Side-chain substitutions in a minibinder directed at arsenate reductase

The target is arsenate reductase, with the sequence: MLKIYGIKNCNSMKKAFDALNAKGLSYEFHDYKKQGIDAKTLQDWLEKIGAETILNKKGTTWRKLSPEQQAFALTSEANLIETIIAQPSLIKRPVLKTSEGYVVGFDEAAYQQLSS

The starting design is a 94-residue minibinder: SREYRRRQAEELFGILKEIGERARERARRARRRLREGEGITRAEVRELFNRAKKSFAELERAARKYRGFVDPSLVREIRRELEEAIRILRRLLS

Predicted structure:
């Protein structure tokens, strides 16, 4: 079962949905804005994927944080998890969970290789 | 990886350096405003003080976590800036 995480109304999300739908693949969508994200999921992602890959530092959400909030987030994994729970838009999107692992961001080649 | 930790440390301590510089500047400005009768509330000074103390605690945690990945002289510089801010602000609150 594929599970795709992100925020609606985003170009990379549209591309991901279009790619999955074009291949006729079934998936569950987790909308960060409506559902948030829990600490257990983030702990797993930070361990398996890594903060460098998960954390979106190029978006406006990160840039709008105060320097103090940014330093807090970078000081420990617990602080980063707390920061992301408060602002899930800090997670790169999409995050696609497959039986083989995770694809972070829209990667056309990786999406073309998907099978269910 | 070591390279990832080094890049993380560079970013974190760059941010902490900015925080330290701003804390010192704000503390000095608060002291000037008081001396010149430009009005500054006790609440404003306390907020600056609490912020500087929180940043000092974060600096110390970061320095321990990233020991070996950051130049100790940079840590000492940031520490001095935050200590000066705290000293100034504590005096204004006393």
């Amino acid at each position: 079962m594929l599970k795709i995480y992100g925020i609606k109304n985003c170009n990379s999300m549209k591309k991901a949905f279009d790619a999955l739908n074009a291949k006729g693949l079934s998936y569950e969508f987790h909308d960060y804005k409506k559902q948030g994200i829990d600490a257990k999921t983030l702990q797993d992602w930070l361990e398996k994927i890594g903060a460098e890959t998960i954390l979106n530092k190029k978006g406006t959400t990160w840039r709008k944080l105060s320097p103090e909030q940014q330093a807090f987030a970078l000081t420990s994994e617990a602080n980063l998890i707390e920061t992301i729970i408060a602002q899930p838009s800090l997670i790169k999107r999409p995050v696609l969970k497959t039986s083989e692992g995770y694809v972070v961001g829209f990667d056309e080649a990786a999406y073309q290789q998907l099978s269910s | 990886s070591r390279e990832y930790r080094r890049r993380q440390a560079e970013e974190l301590f760059g941010i902490l350096k900015e925080i330290g510089e701003r804390a010192r500047e704000r503390a000095r400005r608060a002291r000037r405003r008081l001396r010149e009768g430009e009005g500054i509330t006790r609440a404003e000074v306390r907020e600056l003080f609490n912020r500087a103390k929180k940043s000092f605690a974060e600096l110390e945690r970061a320095a321990r976590k990233y020991r070996g990945f950051v130049d100790p002289s940079l840590v000492r510089e940031i520490r001095r800036e935050l200590e000066e801010a705290i000293r100034i602000l504590r005096r204004l609150l006393s």

Every structure and outcome described here is a computed view of the interface, and none is a laboratory measurement.

The first variant, E11L, is predicted to be unfavorable relative to the starting design, which serves as the reference. In the binder's first helix, Glu11 forms a salt bridge with target Lys57 and lies against both that residue and Leu74. Leucine keeps a nonpolar surface but has no charge, and the variant cannot be placed on the target with confidence. Loss of the ion pair is a plausible cause.

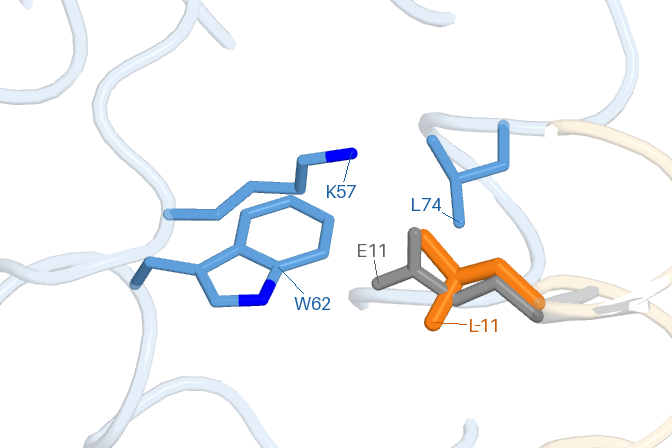
E11L with target Lys57, Trp62 and Leu74, showing the old side chain in gray, the new one in orange and target residues in blue. Each close-up shows one of several predicted models, with close polar atoms joined by dashes; the discussion ignores those that don't recur across predictions.

With L12V in place, predicted binding is weaker than for the reference. Binder Leu12, also in the first helix, rests on target Ala71 and Leu74, whereas the valine variant has no reliable bound arrangement. Valine is hydrophobic too, but may be too short to reach this patch.

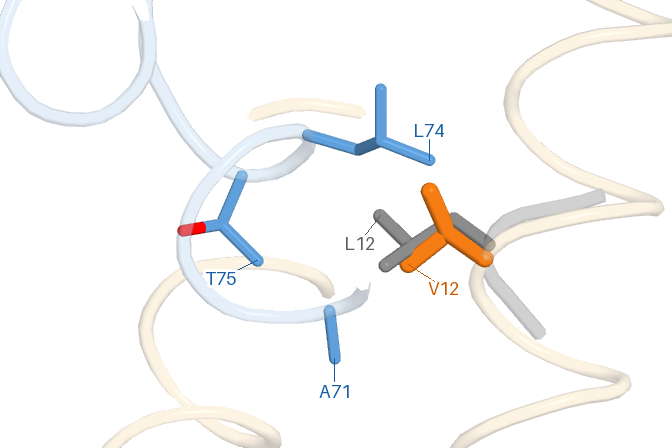
L12V with target Ala71, Leu74 and Thr75.

For E58A, computed binding is lower. From the second helix, binder Glu58 packs against target Phe72 and forms a hydrogen bond with Thr75. Alanine offers little packing surface and no polar group, which may explain why the modelled complex becomes uncertain.

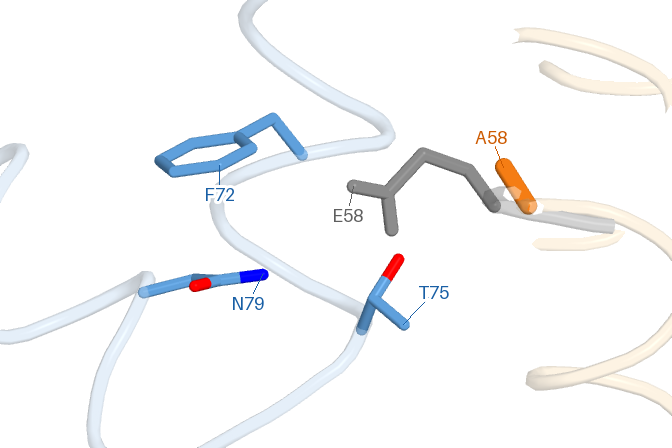
E58A with target Phe72, Thr75 and Asn79.

A62R registers as a predicted loss. Ala62, in the binder's second helix, only grazes target Thr75, and arginine gives no dependable pose. A long, charged side chain might crowd this edge of the interface, although the contacts do not establish that.

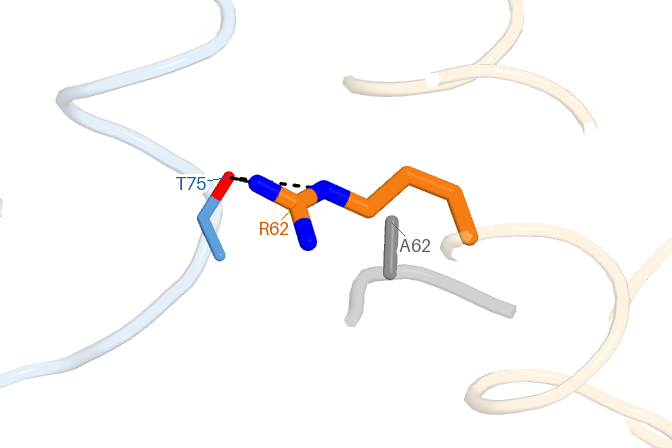
A62R with target Thr75.

The substitution L12E is computed to be unfavorable. It puts a carboxylate where binder Leu12 meets target Ala71 and Leu74, and no well-defined complex results. Burying a charge against these nonpolar side chains would probably cost hydration without supplying a partner in return.

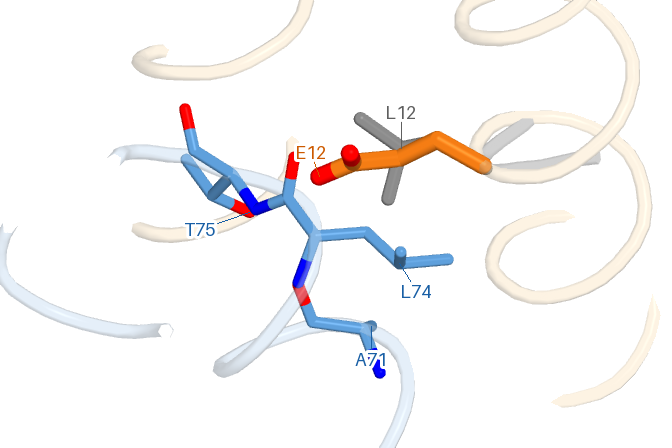
L12E, laid onto the earlier design's pose, with target Ala71, Leu74 and Thr75.

With A62S, binding is expected to be weaker than for the reference. Serine adds only a hydroxyl where binder Ala62 brushes target Thr75, yet the pose is again uncertain. Bulk alone cannot account for both results at this position. Alanine's strong preference for helices may matter, but the contacts give no clear explanation.

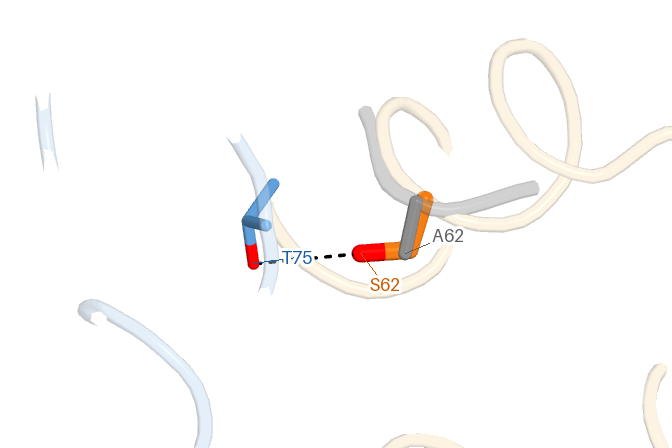
A62S with target Thr75.

For I15A, modelled binding is lower. Ile15 in the binder's first helix covers target Pro67 and Ala71, and cutting it back to a methyl group leaves the binder without a convincing placement. The likely reason is the loss of hydrophobic surface against the target helix.

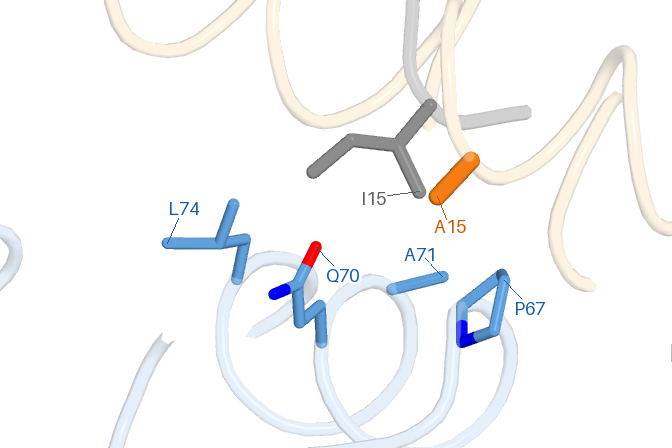
I15A with target Pro67, Gln70, Ala71 and Leu74.

E11V comes out as a loss in the prediction. Valine cannot reproduce the salt bridge from binder Glu11 to target Lys57, and no trustworthy pose emerges. Since leucine behaves similarly, nonpolar contact near target Leu74 seems insufficient to replace the charge.

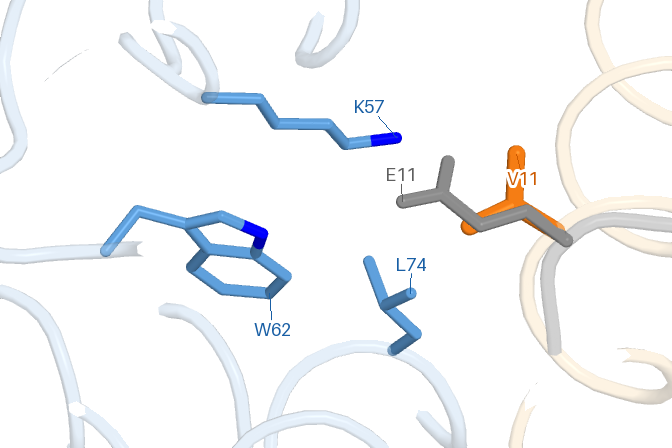
E11V with target Lys57, Trp62 and Leu74.

I19V is predicted to be strongly favorable. Valine at this first-helix position touches target Pro67 and Glu68, just as isoleucine does, but the surrounding contacts change. Binder Ile15 now reaches target Gln70, and binder Glu18 and Arg22 both meet target Pro67. Meanwhile, binder Arg7 loses its salt bridge to target Glu52, and binder Leu12 its contact with target Leu74. Removing one carbon may let the helix settle more closely around Pro67. This variant becomes the reference.

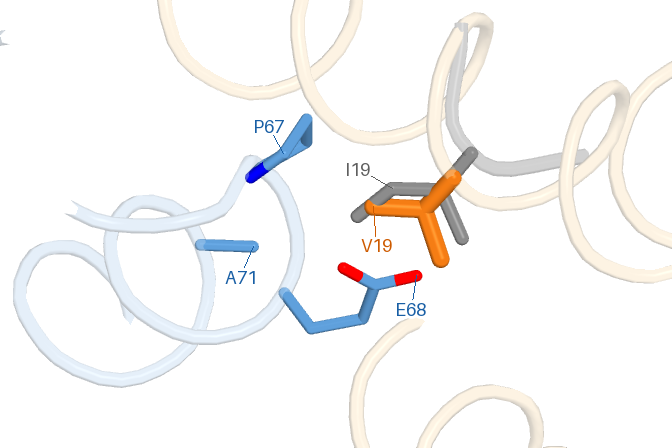
I19V with target Pro67, Glu68 and Ala71.

With E11R in place, predicted binding is far weaker than for the new reference. The substitution reverses the charge that pairs with target Lys57, and the complex is no longer confidently modelled. Repulsion may contribute, but what all the replacements of binder Glu11 share is the missing carboxylate.

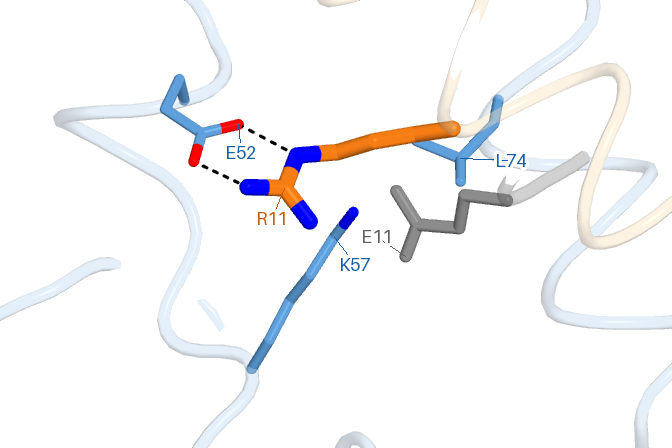
E11R with target Glu52, Lys57 and Leu74.

For L12R, computed binding is much lower. In the reference, binder Leu12 still sits on target Ala71, while arginine yields no reliable pose. Together with the glutamate result, this suggests that the site accepts neither sign of charge.

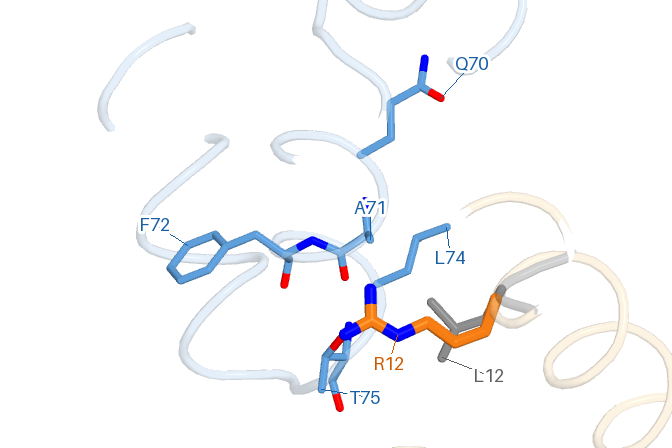
L12R, laid onto the earlier design's pose, with target Gln70, Ala71, Phe72, Leu74 and Thr75.

L12T amounts to a large predicted loss. The contact between binder Leu12 and target Ala71 gives way to an ill-defined complex. Threonine is short and branched near the backbone, like valine, and also carries a hydroxyl. The position appears to need both the reach and the nonpolar character of leucine.

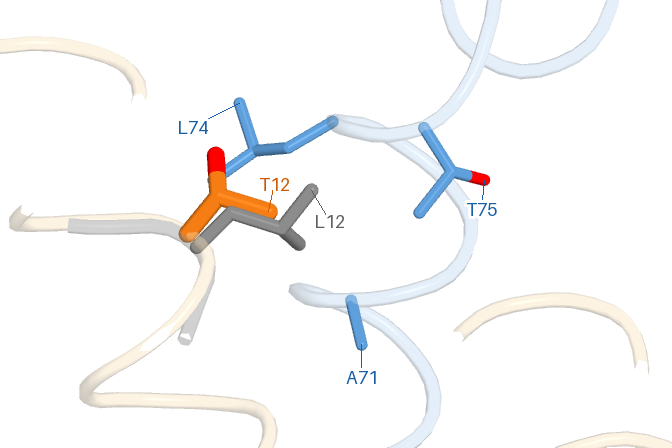
L12T with target Ala71, Leu74 and Thr75.

R29K has essentially no effect on predicted binding. Neither arginine nor lysine at this position in the binder's first helix makes a persistent contact with the target, and the positive charge is conserved. The substitution is not carried forward.

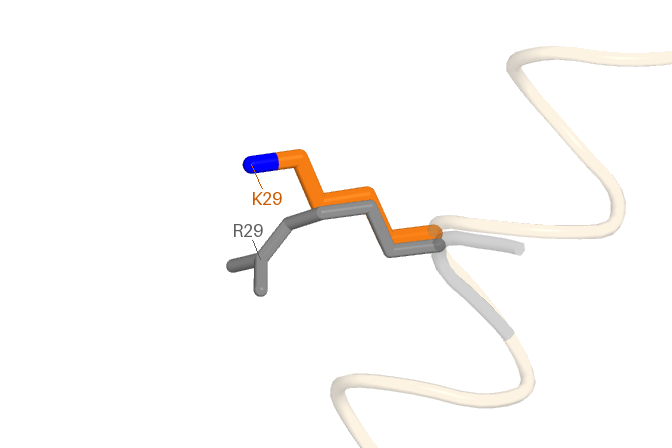
R29K, with no target residue close enough to be drawn.

With R61E, modelled binding is stronger than for the reference. Arg61 in the binder's second helix makes only glancing contact with target Thr75, whereas glutamate packs against it. No new salt bridge appears, so the benefit may come from a better fit of the shorter side chain, though the change in charge could also contribute. R61E joins I19V in the reference.

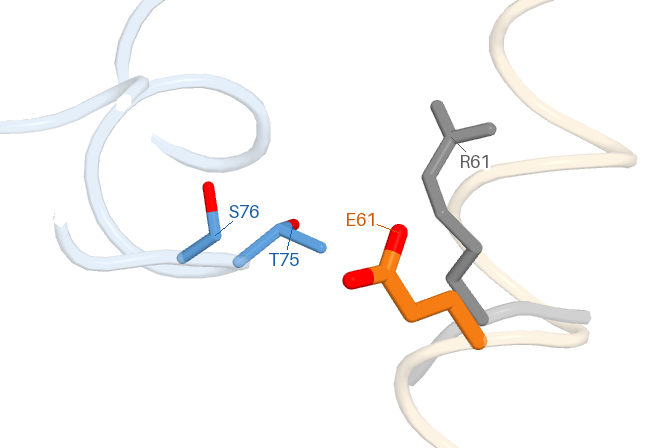
R61E with target Thr75 and Ser76.

For E58V, predicted binding is higher. In the current reference, binder Glu58 lies against target Phe72; valine keeps that contact and adds target Ala71. Elsewhere, binder Glu11 stops packing against target Lys57, although their salt bridge remains. Alanine at position 58 is unfavorable in the starting design, so the gain probably reflects suitable nonpolar bulk more than removal of the charge. E58V is carried forward.

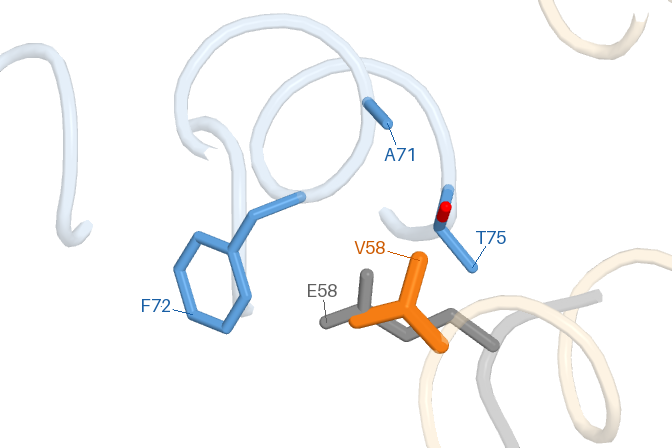
E58V with target Ala71, Phe72 and Thr75.

V19H gives a large computed loss. Binder Val19 fits against target Pro67 and Glu68, and with histidine there the binder has no credible placement. The larger, more polar ring may obstruct close approach, consistent with the preference for valine over isoleucine.

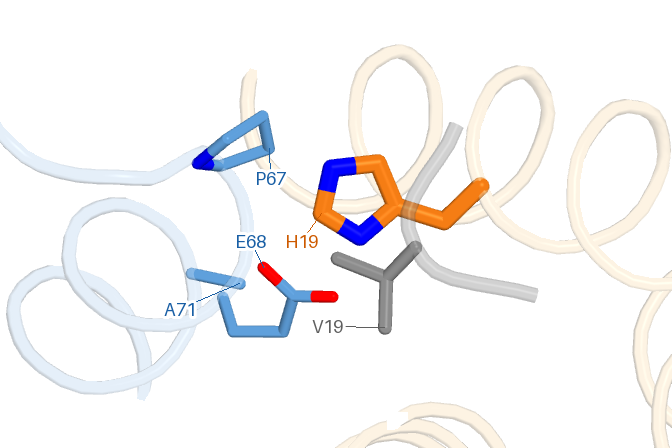
V19H with target Pro67, Glu68 and Ala71.

The best design overall carries I19V/E58V/R61E. Its interface is modelled with confidence, and it is predicted to bind far better than the starting design. Its sequence is: SREYRRRQAEELFGILKEVGERARERARRARRRLREGEGITRAEVRELFNRAKKSFAVLEEAARKYRGFVDPSLVREIRRELEEAIRILRRLLS

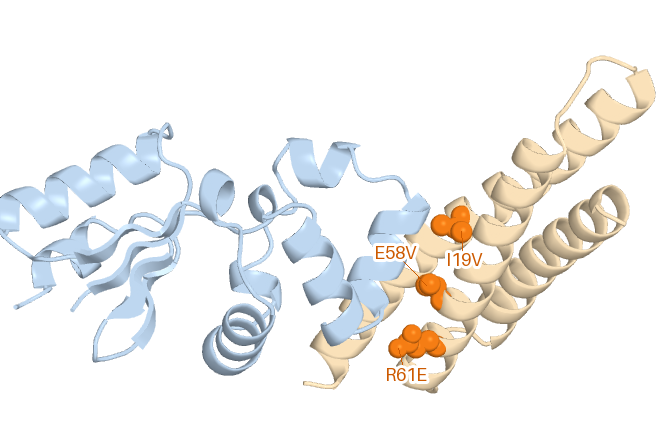
The final complex, with the target in pale blue, the binder in pale orange and the side chains changed by I19V/E58V/R61E as orange spheres.

Taken together, the predictions favor a binder that covers the target helix from Pro67 to Thr75 with closely fitted nonpolar side chains. Binder Leu12, Ile15, Leu16 and Val58 gather around target Ala71, with Val58 also meeting Phe72 and Leu12 again reaching Leu74 in the final model. Binder Val19 lies against target Pro67 and Glu68. Size matters in both directions: position 12 favors leucine over shorter residues, positions 15 and 58 favor more bulk than alanine, and position 19 favors valine over the larger residues tried.

Around this core, the predictions favor glutamate at binder position 11 to pair with target Lys57, and glutamate at 61 and alanine at 62 beside target Thr75. The final model also has salt bridges from binder Arg22 and Arg26 to target Glu68, and hydrogen bonds from binder Tyr4 to target Glu52 and from binder Lys65 to the backbone of target Thr75, although no variant tests these. The changes predicted to weaken binding, and so to be avoided, are removing the negative charge at 11, placing a charged or polar residue at 12, shortening 12 or 15, reducing 58 to alanine, and enlarging 19 or 62.